# Mutating a nanobody against a Vibrionaceae cold shock domain-containing protein

Target, a cold shock domain-containing protein from Vibrionaceae: MANHRGYITVYEPLKGIGFIRRDRGKDVFLHYSNLDCPEESIIPGAYVTFELKDTPKGPRAEKIQVIGSID

Starting nanobody, numbered sequentially rather than by an antibody scheme: QVQLQESGGGLVQAGGSLRLSCAASGSVSVILAEDWDRQAPGKQRELVATITDDGITNYADSVKGRFTISRDNAKNTVYLQMNSLKPEDTAVYYCNAIAYGDNGRYGNYWGQGTQVTVSS

Predicted structure:
Amino acid sequence: MANHRGYITVYEPLKGIGFIRRDRGKDVFLHYSNLDCPEESIIPGAYVTFELKDTPKGPRAEKIQVIGSID
Amino acid sequence: QVQLQESGGGLVQAGGSLRLSCAASGSVSVILAEDWDRQAPGKQRELVATITDDGITNYADSVKGRFTISRDNAKNTVYLQMNSLKPEDTAVYYCNAIAYGDNGRYGNYWGQGTQVTVSS
């Protein structure tokens, strides 16, 4: 079960990359290959859950799912 | 901060090849992805190719099969191999790095560009 949350600040579909902002900590890197949801749902402001993977270049998100939409 | 310097541009005949290089310096350990973009006169800048720090690549449809992006991590240098060049590939080519800034937020860092001119 993914135990981290944040919202999408940017997603660039032609590059397949984006970032998730959290209440605390660095922005978390998102790559489209780690999505567990439709790519079209990854838009700025979408609220997501994810597994956090520490890497030498910083935190990365895996198993990313949209958990709500802002009405 | 990250500094980028492009090289390898020039004049080439249609059907020819060029290899562009983008050397990164400064805070290179925080680079998450690099791109090649291009801008022809009077046109908007467009993405050509991108490579993530773990080697995943994507290309614009207009260059698929002709261009290859690659990275040499030992030299902190990203390459764009451009084959089967066409006059419509004429543009200034820019290198971009996506990296964390000092506050932990991502940022984009651009080189100054290198001119590629393809004659018919």
């Amino acid at each position: 079960m993914a135990n981290h949350r944040g919202y999408i600040t940017v997603y660039e579909p032609l590059k397949g990359i984006g970032f998730i902002r959290r209440d605390r900590g660095k922005d978390v890197f998102l790559h489209y290959s780690n999505l567990d949801c439709p790519e079209e749902s990854i838009i700025p402001g979408a609220y997501v859950t994810f597994e956090l993977k520490d890497t030498p270049k910083g935190p990365r998100a895996e198993k990313i799912q949209v958990i709500g939409s802002i009405d | 901060q990250v500094q980028l310097q492009e090289s390898g541009g020039g004049l080439v005949q249609a059907g020819g090849s060029l290899r562009l290089s983008c050397a990164a310096s400064g805070s290179v350990s925080v680079i998450l992805a690099e791109d090649w973009d291009r801008q022809a006169p009077g046109k908007q800048r467009e993405l050509v190719a991108t490579i993530t720090d773990d080697g995943i690549t994507n290309y614009a449809d207009s260059v698929k099969g002709r261009f290859t992006i690659s990275r040499d991590n030992a030299k902190n240098t990203v390459y764009l191999q451009m084959n089967s060049l066409k006059p419509e590939d004429t543009a200034v080519y820019y290198c971009n790095a996506i990296a964390y800034g000092d506050n932990g937020r991502y940022g984009n860092y651009w080189g100054q560009g290198t001119q590629v001119t393809v004659s018919s």

Every structure and binding outcome here is a computed prediction, with no affinity measurement behind it.

## Candidate 1: Thr52 to Ile and Tyr106 to Pro

Binder Thr52, in CDR2, only grazes target Ile17, Phe29 and His31. In CDR3, Tyr106 rests on target Val10 and Phe19, and its backbone hydrogen-bonds to Asp27. The double variant is predicted to bind the target better and becomes the baseline.

Ile52 packs against target Phe29 and His31, and Pro106 against Phe19 and Asp27, while binder Tyr100 loses a hydrogen bond to the target Pro59 backbone. Nonpolar side chains plausibly suit these exposed rings, though this comparison cannot divide the credit.

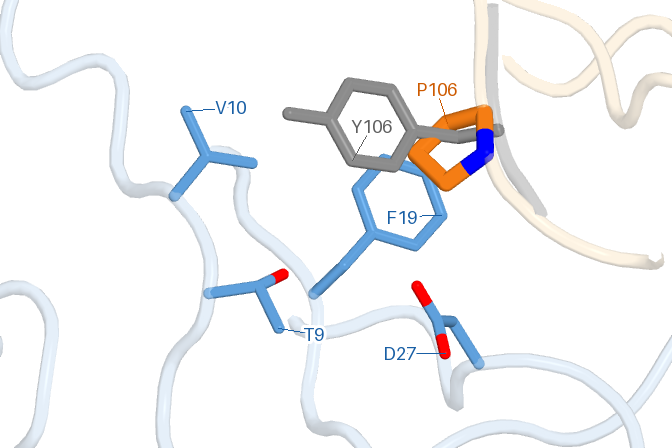
Tyr106 to Pro, with the old side chain gray, the new one orange, and target Thr9, Val10, Phe19 and Asp27 blue. Dashes in these pictures mark polar contacts in a single prediction; only those that persist from model to model count as bonds in the text.

## Candidate 2: Asp35 to Leu

Asp35, in CDR1, lies against target Lys15 and forms a salt bridge with it. Against the target, the Leu35 variant is predicted to perform far worse than the baseline, and it is dropped.

No reliable bound arrangement emerges. Leucine cannot pair with a positive charge, so the missing salt bridge is the likely cause.

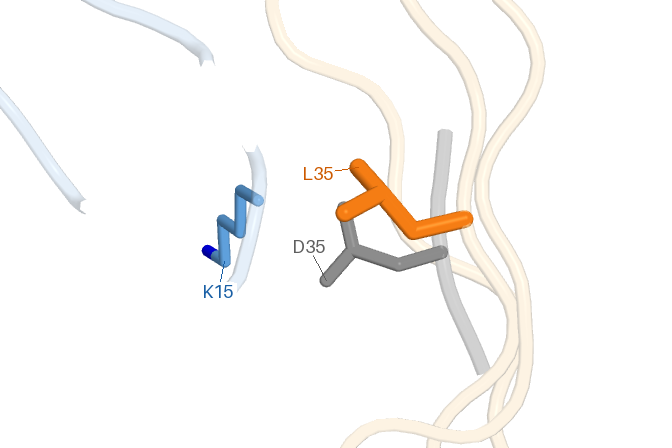
Asp35 to Leu beside target Lys15.

## Candidate 3: Leu32 to Tyr and Ile52 to Leu

CDR1's Leu32 contacts target Phe19, Phe29 and Lys57, while binder Ile52 meets Phe29 and His31. The binder bearing both mutations is expected to stick to the target less well than the baseline, and neither is kept.

Its placement is too uncertain to read contacts. Tyrosine may crowd the phenylalanines, or leucine's different branching may fit poorly at position 52.

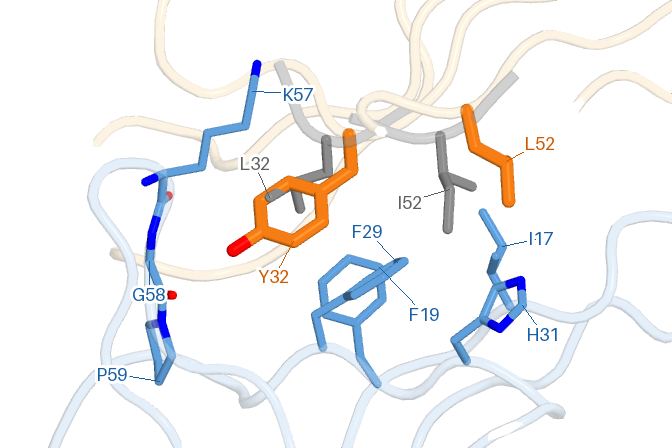
Leu32 to Tyr and Ile52 to Leu, with target Phe19, Phe29, His31 and Lys57.

## Candidate 4: Ile31 to Phe and Asp53 to Ala

Ile31 in CDR1 brushes target Lys57, and Asp53 in CDR2 packs against it. The pair's computed effect on binding is unfavorable, so the baseline stands.

Both replacements keep similar contacts, and binder Val30 also reaches target Lys57. These contacts do not explain the decline, although removing a negative charge beside a lysine could contribute.

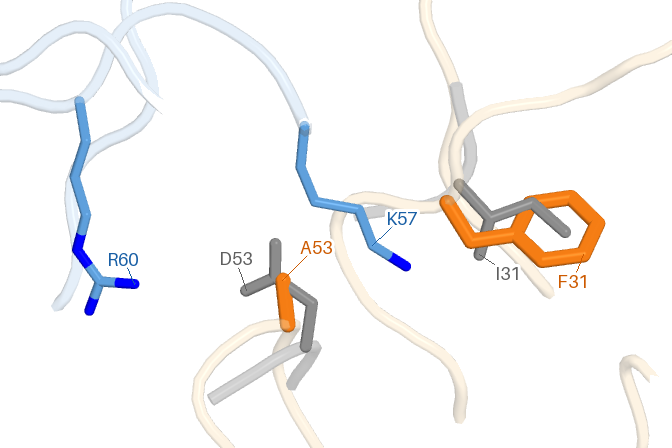
Ile31 to Phe and Asp53 to Ala near target Lys57 and Arg60.

## Candidate 5: Leu32 to Phe

Binder Leu32, seated against target Phe19, Phe29 and Lys57, now changes alone. Predicted binding goes down sharply, and leucine stays.

The complex cannot be modelled with confidence. Together with the tyrosine-bearing candidate, this suggests that the site accommodates leucine more easily than a larger, rigid ring.

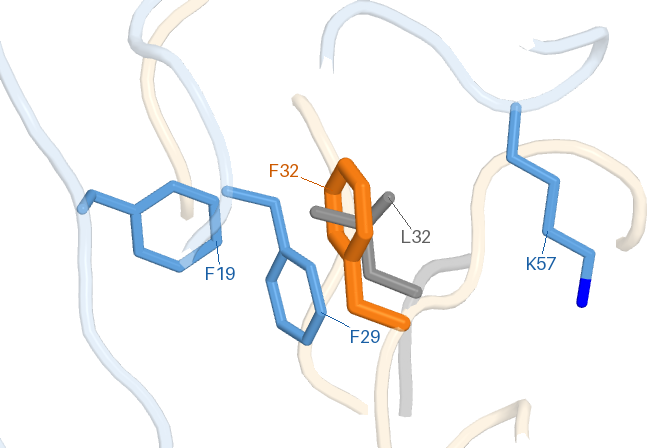
Leu32 to Phe among target Phe19, Phe29 and Lys57.

## Candidate 6: Pro106 to Tyr

Binder Pro106, which touches target Phe19 and Asp27, reverts to tyrosine while Ile52 remains. The Tyr106 variant is predicted to bind the target worse, so proline is retained.

Tyrosine contacts target Val10 and Phe19, and binder Arg105 gains contact with Asp27. However, binder Leu32, Ile56 and Tyr100 lose their packing with target Lys57, His31 and Lys26, respectively. The reversion isolates a benefit from proline, perhaps because a stiffer CDR3 seats the wider interface better.

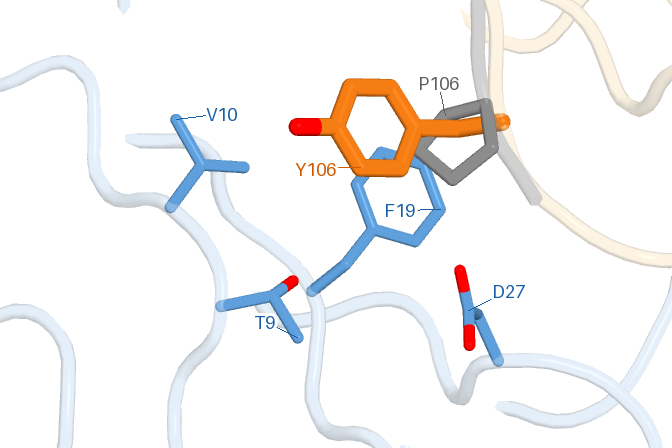
Pro106 to Tyr with target Thr9, Val10, Phe19 and Asp27.

## Candidate 7: Gly104 to Tyr

Gly104, in CDR3, shares a backbone-to-backbone hydrogen bond with target Asp27. Against the target, the Tyr104 variant performs worse than the baseline in the prediction and is set aside.

The hydrogen bond survives, tyrosine reaches target Gly25 and Lys26, and binder Arg105 gains a salt bridge to Asp27. The added contacts leave the loss unexplained; the loop may need a backbone shape that glycine adopts more easily.

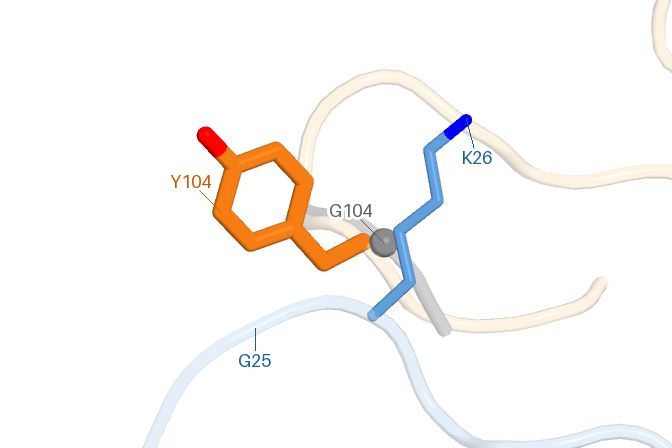
Gly104 to Tyr beside target Gly25 and Lys26.

## Candidate 8: Asp35 to Pro and Ile98 to Val

Binder Asp35 pairs with target Lys15, and CDR3's Ile98 covers target Ile17 and Phe19. The binder bearing both mutations is predicted to stick far less well than the baseline and is discarded.

No dependable pose results. Proline removes the salt bridge and may distort the backbone, while valine offers less packing surface. The earlier Leu35 result makes position 35 the stronger suspect.

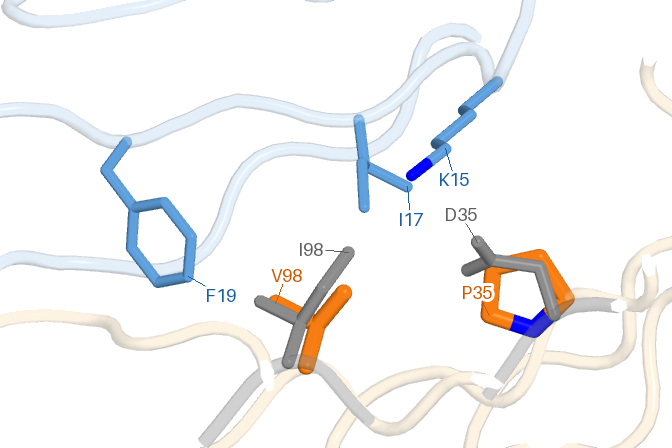
Asp35 to Pro and Ile98 to Val, with target Lys15, Ile17 and Phe19.

## Candidate 9: Asp53 to Arg

Binder Asp53 sits against target Lys57, and this mutation reverses its charge. Evaluated for predicted binding, the change is strongly unfavorable and is not kept.

The modelled placement is unreliable. Repulsion from target Lys57 and nearby Arg60 is a reasonable inference.

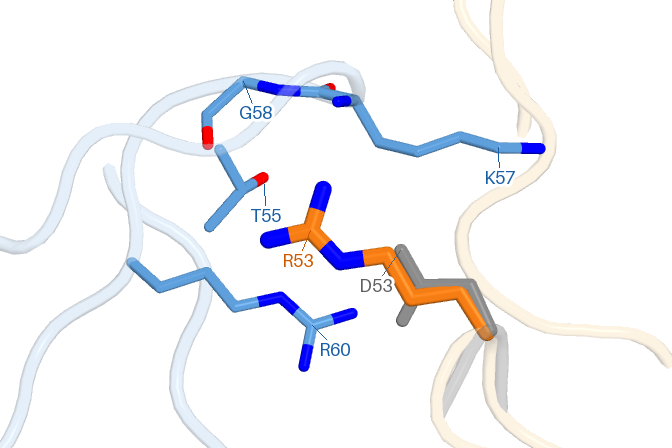
Asp53 to Arg, overlaid on the baseline pose, with target Thr55, Lys57, Gly58 and Arg60.

## Candidate 10: Asp53 to Tyr

The same aspartate beside target Lys57 becomes a neutral aromatic residue. With Tyr53, predicted binding goes up, and this candidate becomes the baseline.

The tyrosine lies against target Phe29, Lys57 and Arg60 and hydrogen-bonds to Arg60. Binder Ser29 gains a backbone hydrogen bond to target Lys57, and binder Ile52 reaches Ile17. Negative charge therefore seems dispensable here when the replacement supplies both packing and a polar partner, without adding positive charge.

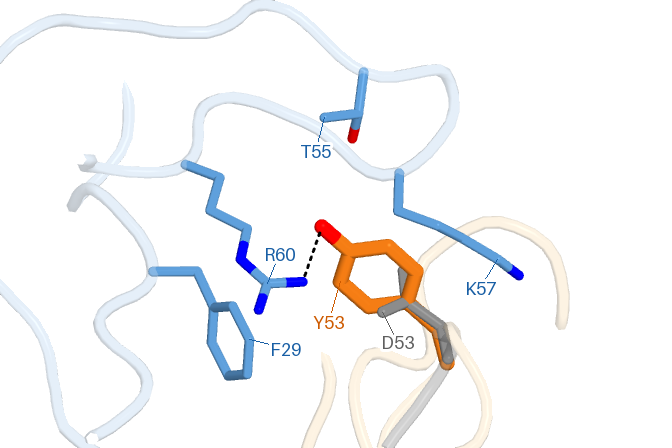
Asp53 to Tyr with target Phe29, Thr55, Lys57 and Arg60.

## Candidate 11: Asn58 to Lys

Asn58, in CDR2, makes only glancing contact with target Leu14, Lys15, His31 and Tyr32. The Lys58 variant is computed to bind the target better and is carried forward.

Lysine hydrogen-bonds to the backbone of target Pro13 and lies along Tyr32, although binder Tyr53 loses its packing against Arg60. The longer side chain probably spans a gap that asparagine cannot.

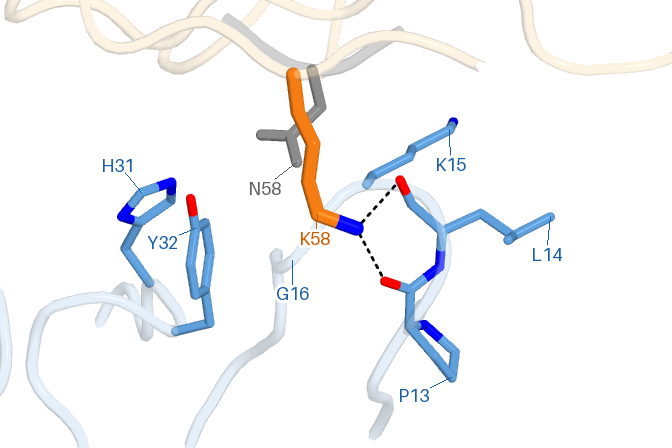
Asn58 to Lys near target Pro13, Leu14, Lys15, His31 and Tyr32.

## Candidate 12: Asn103 to Asp

Asn103, in CDR3, has no consistent contact with the target. The Asp103 variant is predicted to perform better than the baseline and replaces it.

Aspartate also lacks a steady partner, while binder Val28 gains a backbone hydrogen bond to target Lys57. Local contacts offer no explanation, but longer-range attraction to the target's basic residues is possible.

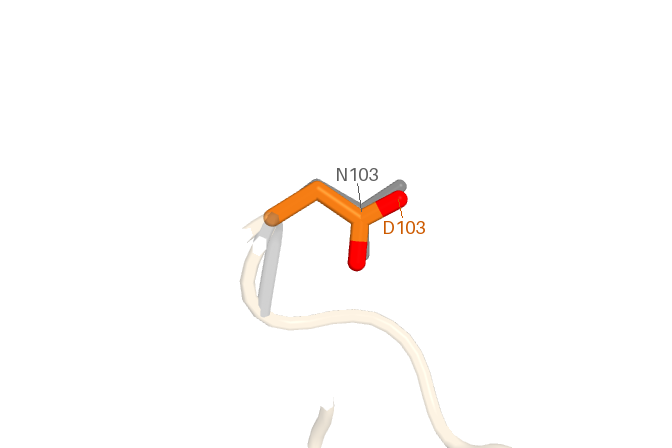
Asn103 to Asp, with no target residue close enough to draw.

## Candidate 13: Thr50 to Gln and Lys58 to Leu

Both CDR2 residues touch target Lys15, and binder Lys58 also meets Tyr32. The binder bearing this pair is expected to stick much more weakly than the baseline, so both mutations are dropped.

Gln50 shifts to target Ile17, and Leu58 keeps Lys15 but loses Tyr32. Binder Val28, Leu47 and Ile52 also lose contacts with target Lys57, Leu14 and Ile17, respectively. Such scattered losses suggest a shift in seating, which either mutation could cause.

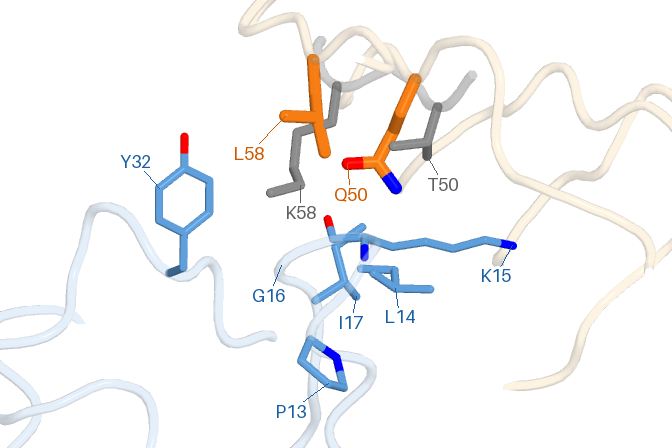
Thr50 to Gln and Lys58 to Leu, with target Leu14, Lys15, Ile17 and Tyr32.

## Candidate 14: Gly107 to Ala

Gly107, in CDR3, makes no lasting target contact. The computed effect of alanine on binding is neutral, and glycine stays.

Alanine finds no partner either, so its methyl group probably has little to help or hinder.

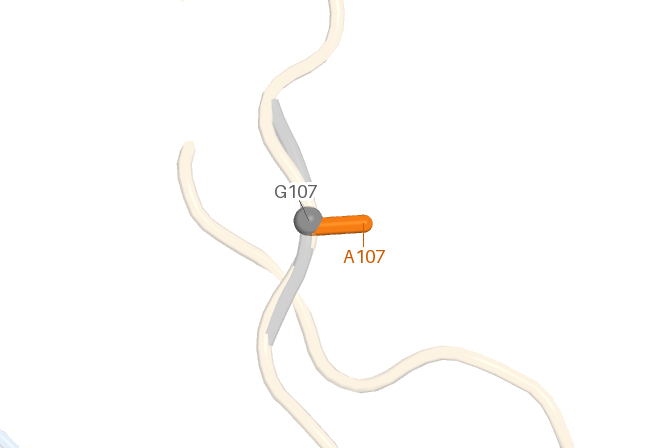
Gly107 to Ala, with no target residue within drawing range.

## Candidate 15: Ile98 to Thr and Gly101 to Arg

Within CDR3, Ile98 rests on target Ile17 and Phe19, while Gly101 has no stable target contact. Predicted binding goes up, and both mutations join the baseline.

Thr98 keeps both contacts, and Arg101 makes no steady ones. Binder Asn96 gains a hydrogen bond to target Lys15, while binder Ile52 loses Ile17. Threonine may preserve branched packing while better suiting the nearby lysine, but neither mutation is tested alone.

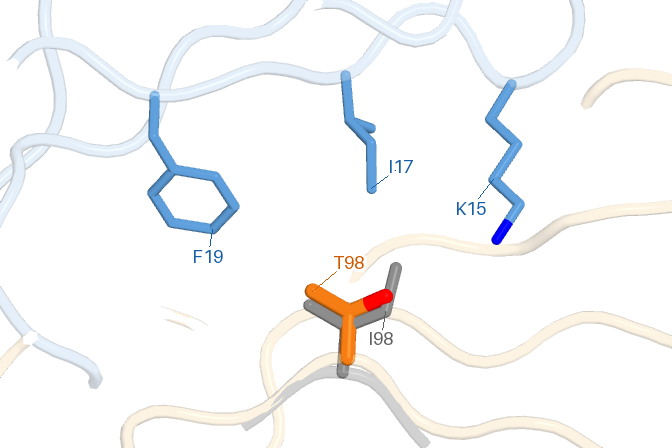
Ile98 to Thr with target Lys15, Ile17 and Phe19.

## Candidate 16: Asn108 to Ser

Asn108, in CDR3, just skims target Lys15. The Ser108 variant is predicted to bind the target about as well, and the baseline is unchanged.

Serine loses that faint contact, which apparently contributes little.

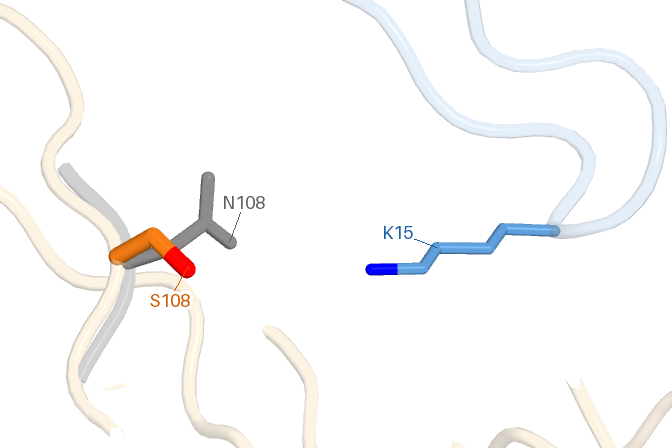
Asn108 to Ser near target Lys15.

## Candidate 17: Gly107 to Ala

Binder Gly107, still without a steady target partner, is mutated again with Thr98 and Arg101 present. The Ala107 variant is predicted to perform on par with the baseline and is not adopted.

Alanine again makes no lasting contact, consistent with a peripheral position.

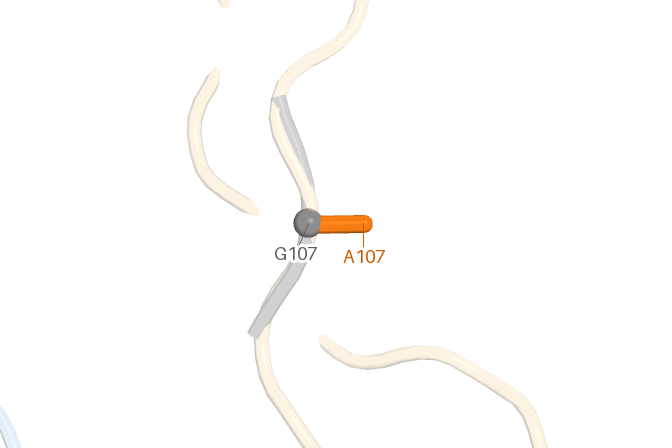
Gly107 to Ala, with no target residue near enough to show.

## The resulting design and what the target wants

The best design is candidate 15, carrying Ile52, Tyr53, Lys58, Thr98, Arg101, Asp103 and Pro106. It is predicted to bind far better than the starting nanobody, with a confidently modelled interface.

Final sequence: QVQLQESGGGLVQAGGSLRLSCAASGSVSVILAEDWDRQAPGKQRELVATIIYDGITKYADSVKGRFTISRDNAKNTVYLQMNSLKPEDTAVYYCNATAYRDDGRPGNYWGQGTQVTVSS

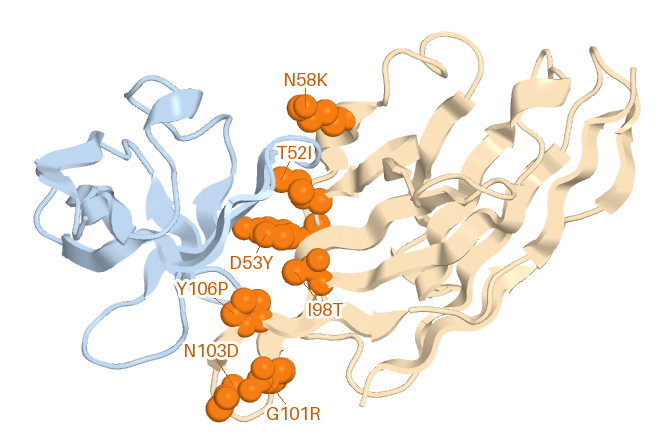
The final complex, with the target pale blue, the binder pale orange and side chains that differ from the start as orange spheres.

The predictions favor compact side chains over target Ile17, Phe19, Phe29 and His31, supplied by binder Leu32, Ile52, Thr98 and Pro106. Binder Tyr100, never varied, adds packing against target Phe19 and Lys26, while Gly104 holds the backbone of target Asp27.

Around this patch, they favor specific polar partners. Target Lys15 takes a salt bridge from binder Asp35 and a hydrogen bond from Asn96, with Leu47 and Thr50 alongside. Target Arg60 pairs with binder Tyr53 and Asp54, and target Lys57 with the CDR1 backbone. A long lysine at binder position 58 reaches target Pro13 and Tyr32, and aspartate is preferred to asparagine at 103 despite lacking steady contact.

The predictions argue against removing the binder's acid at 35, placing aromatic rings at 32 or 104, putting positive charge at 53, restoring tyrosine at 106, or combining Gln50 with Leu58.